# Edits to a nanobody designed against SarZ

The starting design is a 116-residue nanobody (VHH) that sits against a mostly helical surface of the bacterial HTH-type transcriptional regulator SarZ. All structures and binding effects described here are computed, not measured.

Target sequence: MGIELKLFISLNKTVNSFTKKTNKIVTQYDITYSQFAVLEVLYHKGALSLGEVKEKILSSSGTIAIIIKNLEKNDLIVKFQDNKDKRKYILKLTTKGMNLISEVFPKNEEMIINSMNVLNFAEQEYMLNCLKKITGYKR

Starting binder: QVQLVESGGGLVQPRGSLRLSCAASGFILSRLYVSWYRQAPGKEREMVSTISRNSKNINYSDSVKGRFTISRDNAKNTVYLHMNSLKPEDTAVYYCNAVSQFWDPWGQGTQVTVSS

Predicted complex (target, then binder):
């Protein structure tokens, strides 16, 4: 009894540890973790509808409207109506937002890679396959 | 719609060559780590090669080192896998994967068959 619960606790601690490290980076740029997630999605995918951003960044975020509002206030994104569907809003990075995320994203990526390198390649592959089994994620 | 599309697979003789392409639409591939994976029938998907955003960090699995070369063409939003000296054990569906912190899109795969 307990190794399943120890694994669950360890997974949560691992996520919290990465979240703390990401927060240490993003706060240097005066943004939150949630703001970083929105900026990163737009950085990779370009302009997206509000609904698409909501689907991609979090499954449980009830605060997406506040996150978007604050990003607009800080001139990191713009929001405008879709020309073809006036009920849709489109989000896009500003020049300031692009410059910011272009610096933050590589730093956070490097942090993740360095943090994972306490595991060798075989250990990383084994852990990844185990996590896929637990979640049912086939890819 | 965000997609990765693999192409260039086919039937090839042993010791032959193929070039696979992984083209991205709906996003900028040069901003992501890109990997080629392969999966033979009844086997688990395995990493073949990876290329970093700036192409400075390139990795190959031991089974393909010296035979395969990964490269990137940012102007075409495409990553390639140049496959030389092909062997029957290279027969698999080859998948392209791009990875960021928050999502990891996959292509649908391209079949490579090396006949004897």
């Amino acid at each position: 009894m307990g190794i399943e619960l120890k694994l669950f606790i360890s997974l949560n601690k691992t996520v919290n540890s990465f979240t703390k490290k990401t927060n240490k980076i993003v706060t240097q740029y005066d943004i939150t973790y949630s703001q970083f997630a929105v900026l990163e999605v737009l950085y990779h995918k370009g302009a997206l509808s509000l609904g698409e951003v909501k689907e991609k960044i979090l499954s449980s975020s009830g605060t997406i409207a506040i996150i978007i509002k604050n990003l607009e206030k800080n001139d990191l994104i713009v929001k405008f109506q879709d020309n073809k569907d006036k009920r849709k809003y489109i989000l896009k990075l500003t020049t300031k937002g692009m410059n910011l995320i272009s610096e933050v994203f590589p730093k956070n990526e490097e942090m993740i890679i360095n943090s994972m390198n306490v595991l060798n390649f075989a250990e990383q592959e084994y852990m990844l396959n185990c996590l896929k089994k637990i979640t049912g994620y086939k890819r | 719609q965000v997609q990765l599309v693999e192409s260039g697979g086919g039937l090839v003789q042993p010791r032959g060559s193929l070039r696979l392409s992984c083209a991205a639409s709906g996003f900028i591939l040069s901003r992501l780590y890109v990997s080629w994976y392969r999966q033979a029938p009844g086997k688990e998907r395995e990493m073949v090669s990876t290329i970093s955003r700036n192409s400075k960090n390139i990795n190959y699995s031991d089974s393909v080192k010296g035979r395969f070369t990964i490269s990137r063409d940012n102007a075409k939003n495409t990553v390639y896998l140049h496959m030389n000296s092909l062997k029957p054990e290279d027969t698999a569906v080859y998948y392209c994967n791009a990875v960021s912190q928050f999502w990891d899109p996959w292509g649908q795969g391209t079949q490579v068959t090396v006949s004897s």

Numbering is sequential along each chain and follows no antibody scheme. In CDR1, binder R31 hydrogen-bonds to the backbone of target Y43, and binder L32 rests on target H44. In CDR2, R53 forms a salt bridge with target E109. CDR3 places S100 and W103 against target H44, and F102 against target Y33, F36, A37 and E40. Framework residues M47 and W106 reach target F121 and R139, respectively.

Each variant is made from and compared with the reference, the best design so far.

## 1. F27V/R31F

When introduced into this binder, F27V/R31F is predicted to impair binding. In the reference, CDR1 residue F27 grazes target H44 and K45, while R31 bonds to the target Y43 backbone and lies against Y43 and M98. A phenylalanine side chain cannot donate that hydrogen bond, which may matter, but the variant has no reliable modelled pose and neither edit is tested alone.

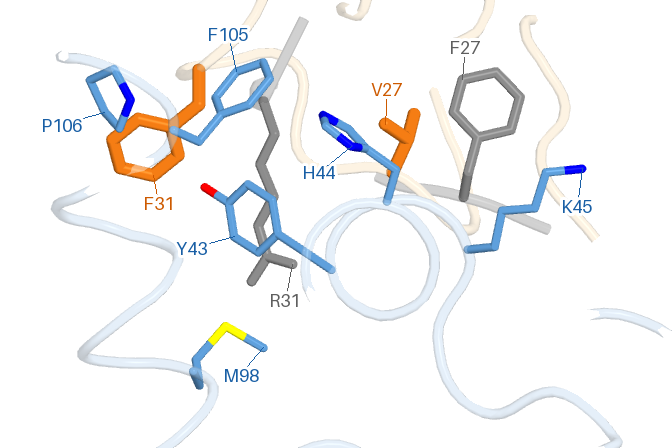
Binder edits F27V/R31F near target Y43, H44, K45 and M98, with old side chains in gray, new ones in orange and target residues in blue. The close-ups each come from a single predicted structure, whose polar contacts are dashed; only those that persist from model to model count as bonds in the text.

## 2. L32P/R53K

In terms of predicted binding, L32P/R53K makes the binder inferior to the reference. Binder L32 originally touches target H44, and binder R53 lies on target P106 while pairing with E109. Lysine keeps the charge, but proline restricts the backbone and could distort CDR1. This remains an inference, since the variant cannot be placed on the target with confidence.

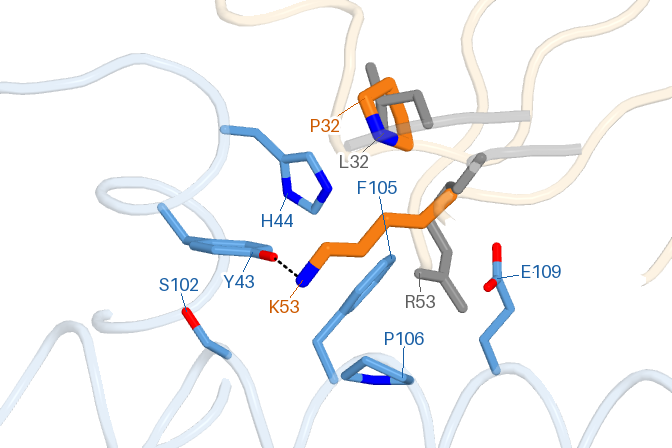
Binder edits L32P/R53K with target H44, F105, P106 and E109.

## 3. L32F

The bottom line on L32F is greatly improved predicted binding. Both leucine and phenylalanine at this CDR1 position contact target H44, but an aromatic ring plausibly fits the flat histidine better. The binder R31 backbone also gains a hydrogen bond to H44. In CDR3, F102 shifts from target Y33 and F36 to V41 and I57, and binder Q101 leaves target I112. This variant becomes the reference.

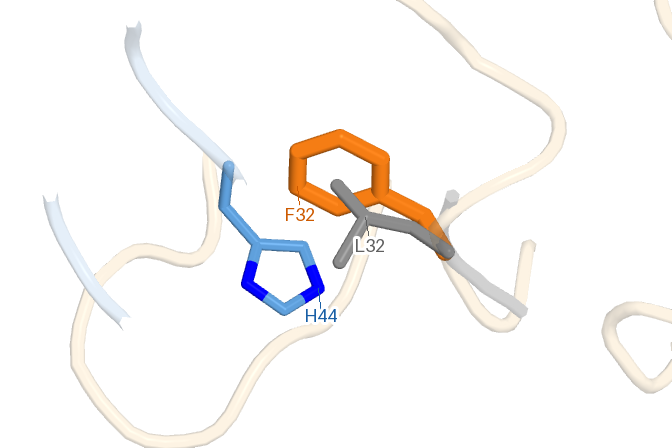
Binder edit L32F beside target H44.

## 4. W103L

The modelled interface after W103L is much less stable. In CDR3, tryptophan lies against target H44 and K45, and leucine keeps both while adding V41 and K56. Binder F102 exchanges target I57 for F36. The extra neighbours apparently do not replace what the broad indole ring offers a histidine and a lysine.

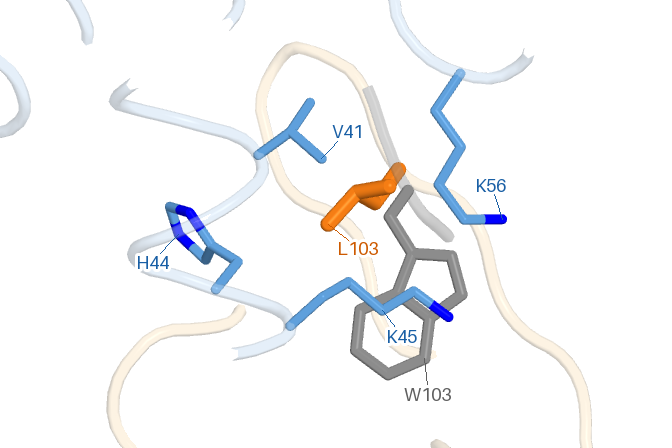
Binder edit W103L among target V41, H44, K45 and K56.

## 5. Y33V/N59W

Computed against the reference, Y33V/N59W is roughly flat for binding. Binder position 33 in CDR1 only brushes target E109 as either residue, and position 59 in CDR2 meets target F121 before and after. Both sites may be tolerant, although opposing effects could cancel. Neither edit is kept.

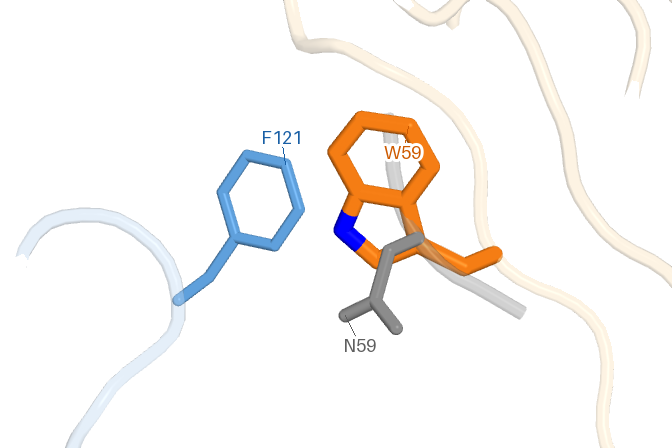
Binder edit N59W beside target F121.

## 6. R31K/S100T

The predicted affinity conferred by R31K/S100T trails that of the reference by a wide margin. Binder K31 preserves the arginine's contacts with target Y43 and H44. Binder T100 stays on H44 and adds a hydrogen bond to target E40, but the binder Q101 backbone loses its own bond to E40, and F102 leaves target I57. The branched threonine may unsettle CDR3, though the lysine could also contribute.

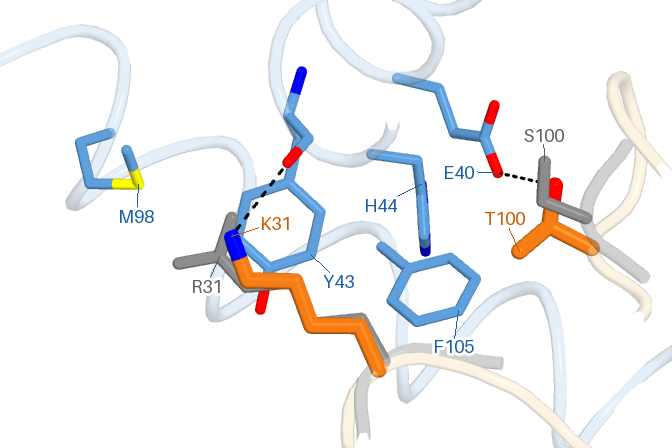
Binder edits R31K/S100T with target E40, Y43 and H44.

## 7. Y33L/R53W

Introducing Y33L/R53W improves predicted binding. Binder L33, like the tyrosine, only skims target E109. Binder W53 covers target F105, P106 and E109 as arginine does, without the salt bridge, and binder N57 gains contact with target I113. The salt bridge thus seems dispensable, but the gain cannot be assigned to either edit. Both join L32F in the reference.

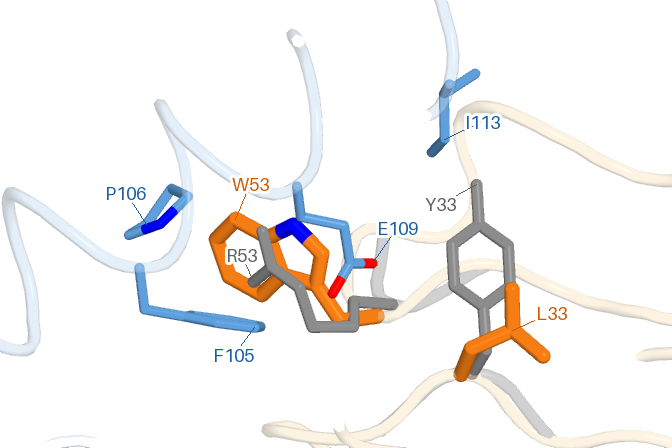
Binder edits Y33L/R53W with target F105, P106, E109 and I113.

## 8. R31K/N59D

For binding the target, R31K/N59D is expected to make the binder far inferior to the reference. The edits alter binder R31, which bonds to target Y43 and H44, and binder N59, which rests on target F121. No dependable pose emerges to explain the loss. A carboxylate may be poorly suited to the nonpolar F121, and lysine may be an imperfect substitute for arginine.

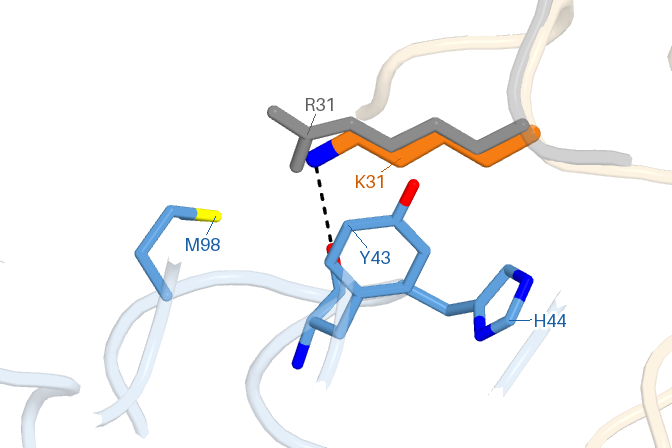
Binder edit R31K near target Y43, H44 and M98.

## 9. W53S/N54T

The net result of W53S/N54T is improved predicted binding. In CDR2, S53 gives up the tryptophan's packing and hydrogen-bonds to target E109 through both backbone and side chain. Binder T54 lightly touches target P106 and E109, where asparagine has no lasting contact. Elsewhere, binder R31, S61 and F102 gain target M98, F121 and K56, respectively. A small polar residue may let the loop settle closer, although the edits are not separated. Both are carried forward.

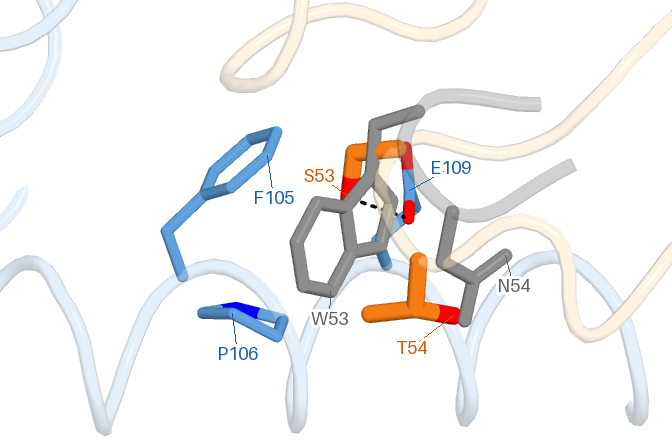
Binder edits W53S/N54T with target F105, P106 and E109.

## 10. S100L/D104Y

After S100L/D104Y, the interface is predicted to be far less stable. In CDR3, L100 still meets target H44, while Y104 loses the aspartate's faint contact with target Y137. Binder W103 comes off H44, and F102 comes off target I57. The larger leucine plausibly crowds these aromatic residues out of place, but D104Y may share responsibility.

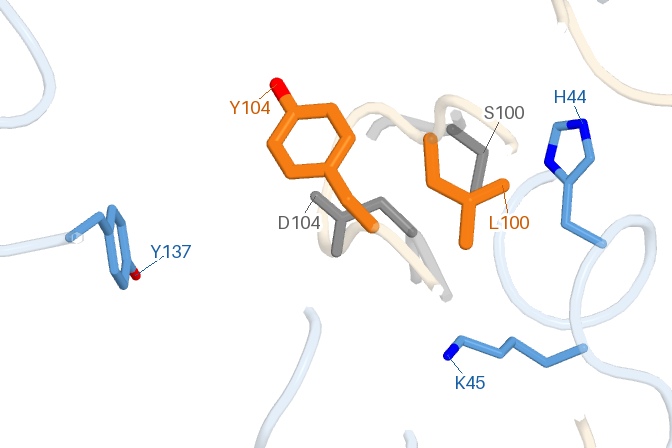
Binder edits S100L/D104Y with target H44, K45 and Y137.

## 11. S52D/S53L

The computed outcome of S52D/S53L is strongly negative for binding. Binder L53 lies on target F105, P106 and E109 but lacks the serine's hydrogen bonds to E109. Binder D52 contacts target I113, where serine only grazes I113 and E109. The lost bonds and a new negative charge near E109 are both plausible costs, which new bonds from binder Q101 to target Y33 and E40 do not offset.

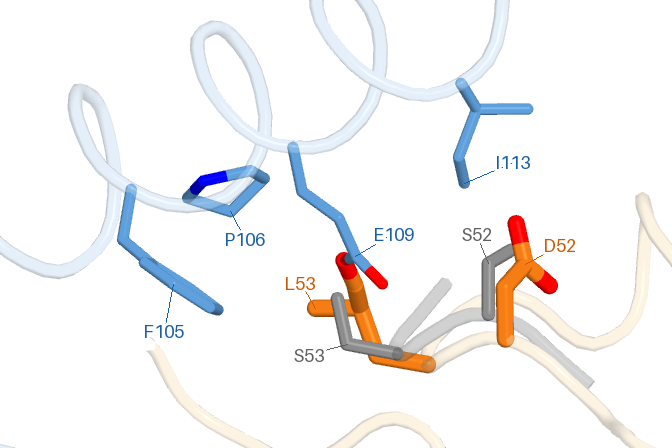
Binder edits S52D/S53L with target F105, P106, E109 and I113.

## 12. N57Y/S100Q

The expected affinity with N57Y/S100Q falls below that of the reference. In CDR2, Y57 retains target I113 and adds packing and a hydrogen bond with E110. In CDR3, Q100 retains target H44 and adds the same kinds of contact with E40. These contacts do not explain the decline.

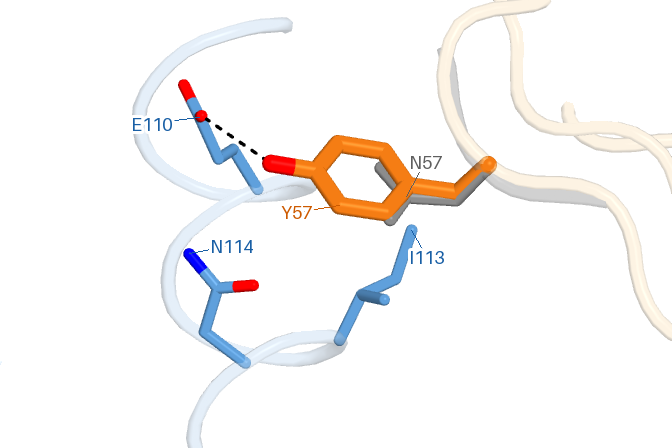
Binder edit N57Y near target E110, I113 and N114.

## 13. S53I/S100T

When introduced into the reference, S53I/S100T severely impairs modelled binding. Binder I53 keeps the backbone hydrogen bond to target E109 and gains contact with F105, but has no hydroxyl for the side-chain bond. Binder T100 touches target H44 as serine does. Either the missing hydroxyl or the added bulk at position 100 could be responsible.

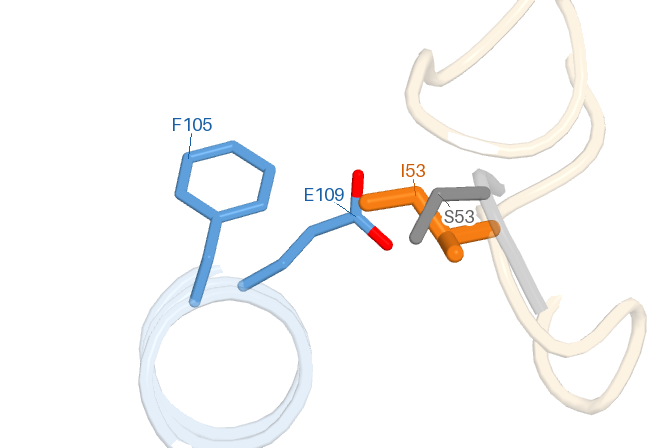
Binder edit S53I beside target F105 and E109.

## 14. F32V/N57E

In terms of predicted binding, F32V/N57E leaves the binder far inferior to the reference. Binder V32 still touches target H44, but E57 loses the asparagine's hold on target I113. Binder N59 and S100 also leave target F121 and H44, respectively, while CDR1 gains backbone hydrogen bonds. Removing the ring favored in variant 3 is a likely cost, and glutamate may be repelled by target E110.

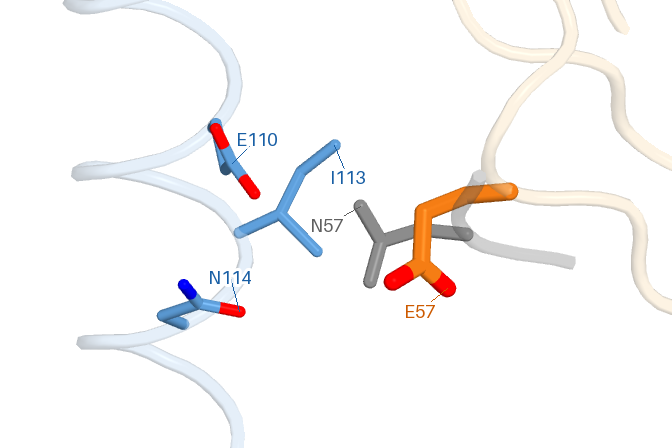
Binder edit N57E near target E110, I113 and N114.

## 15. Q101K

The bottom line on Q101K is essentially unaffected predicted binding. In CDR3, glutamine makes only glancing contact with target Y33 and E40, whereas lysine hydrogen-bonds to target Y33. That bond may merely repay the cost of removing water from the charged group. The edit is not kept.

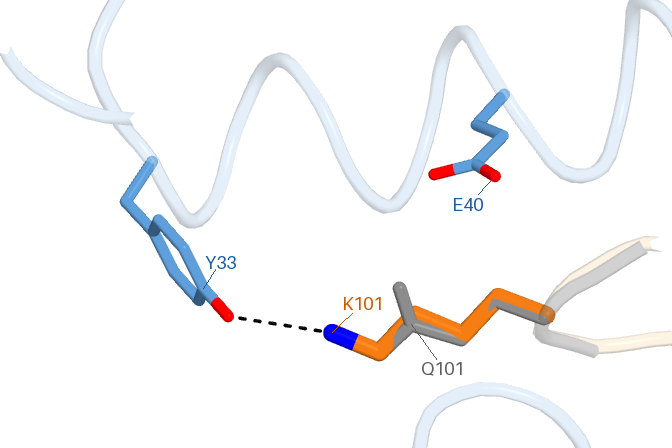
Binder edit Q101K with target Y33 and E40.

## Final design and target preferences

The best design is variant 9, which differs from the start by L32F/Y33L/R53S/N54T. It is predicted to bind far better than the starting design, and its interface is modelled with confidence.

Final binder: QVQLVESGGGLVQPRGSLRLSCAASGFILSRFLVSWYRQAPGKEREMVSTISSTSKNINYSDSVKGRFTISRDNAKNTVYLHMNSLKPEDTAVYYCNAVSQFWDPWGQGTQVTVSS

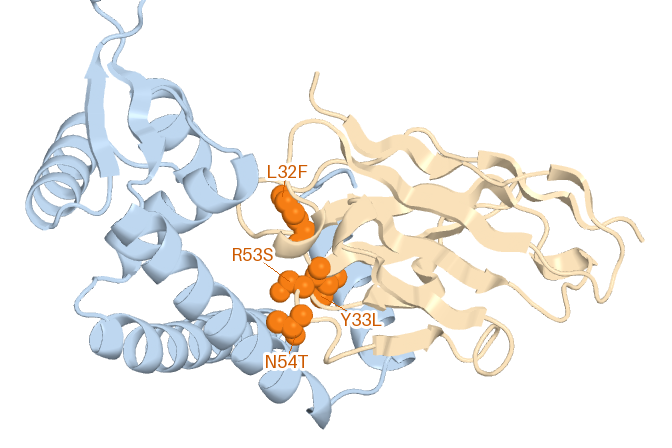
The final complex, with the target in pale blue, the binder in pale orange and side chains that differ from the start as orange spheres.

The predictions favor aromatic side chains around target H44. Binder F32 and W103 have the clearest support, since each far outperforms leucine in a single-edit comparison. Binder R31 bonds to target Y43 and H44, and the small S100 rests on H44. Every variant replacing either fares worse, though always alongside another edit. Binder F102, never edited, covers target A37, E40, V41, K56 and I57.

At target E109, the predictions favor a small hydrogen-bonding residue, S53, accompanied by T54. Binder N57 meets target I113, while N59 and framework M47 and S61 surround target F121. Binder positions 33 and 101 appear more permissive.

With the caution due to paired edits, the predictions argue against proline or valine at binder position 32, anything larger than serine at 100, leucine or isoleucine in place of S53, and acidic residues at 52, 57 or 59. They favor preserving the fit around target H44 and E109 over simply adding contacts.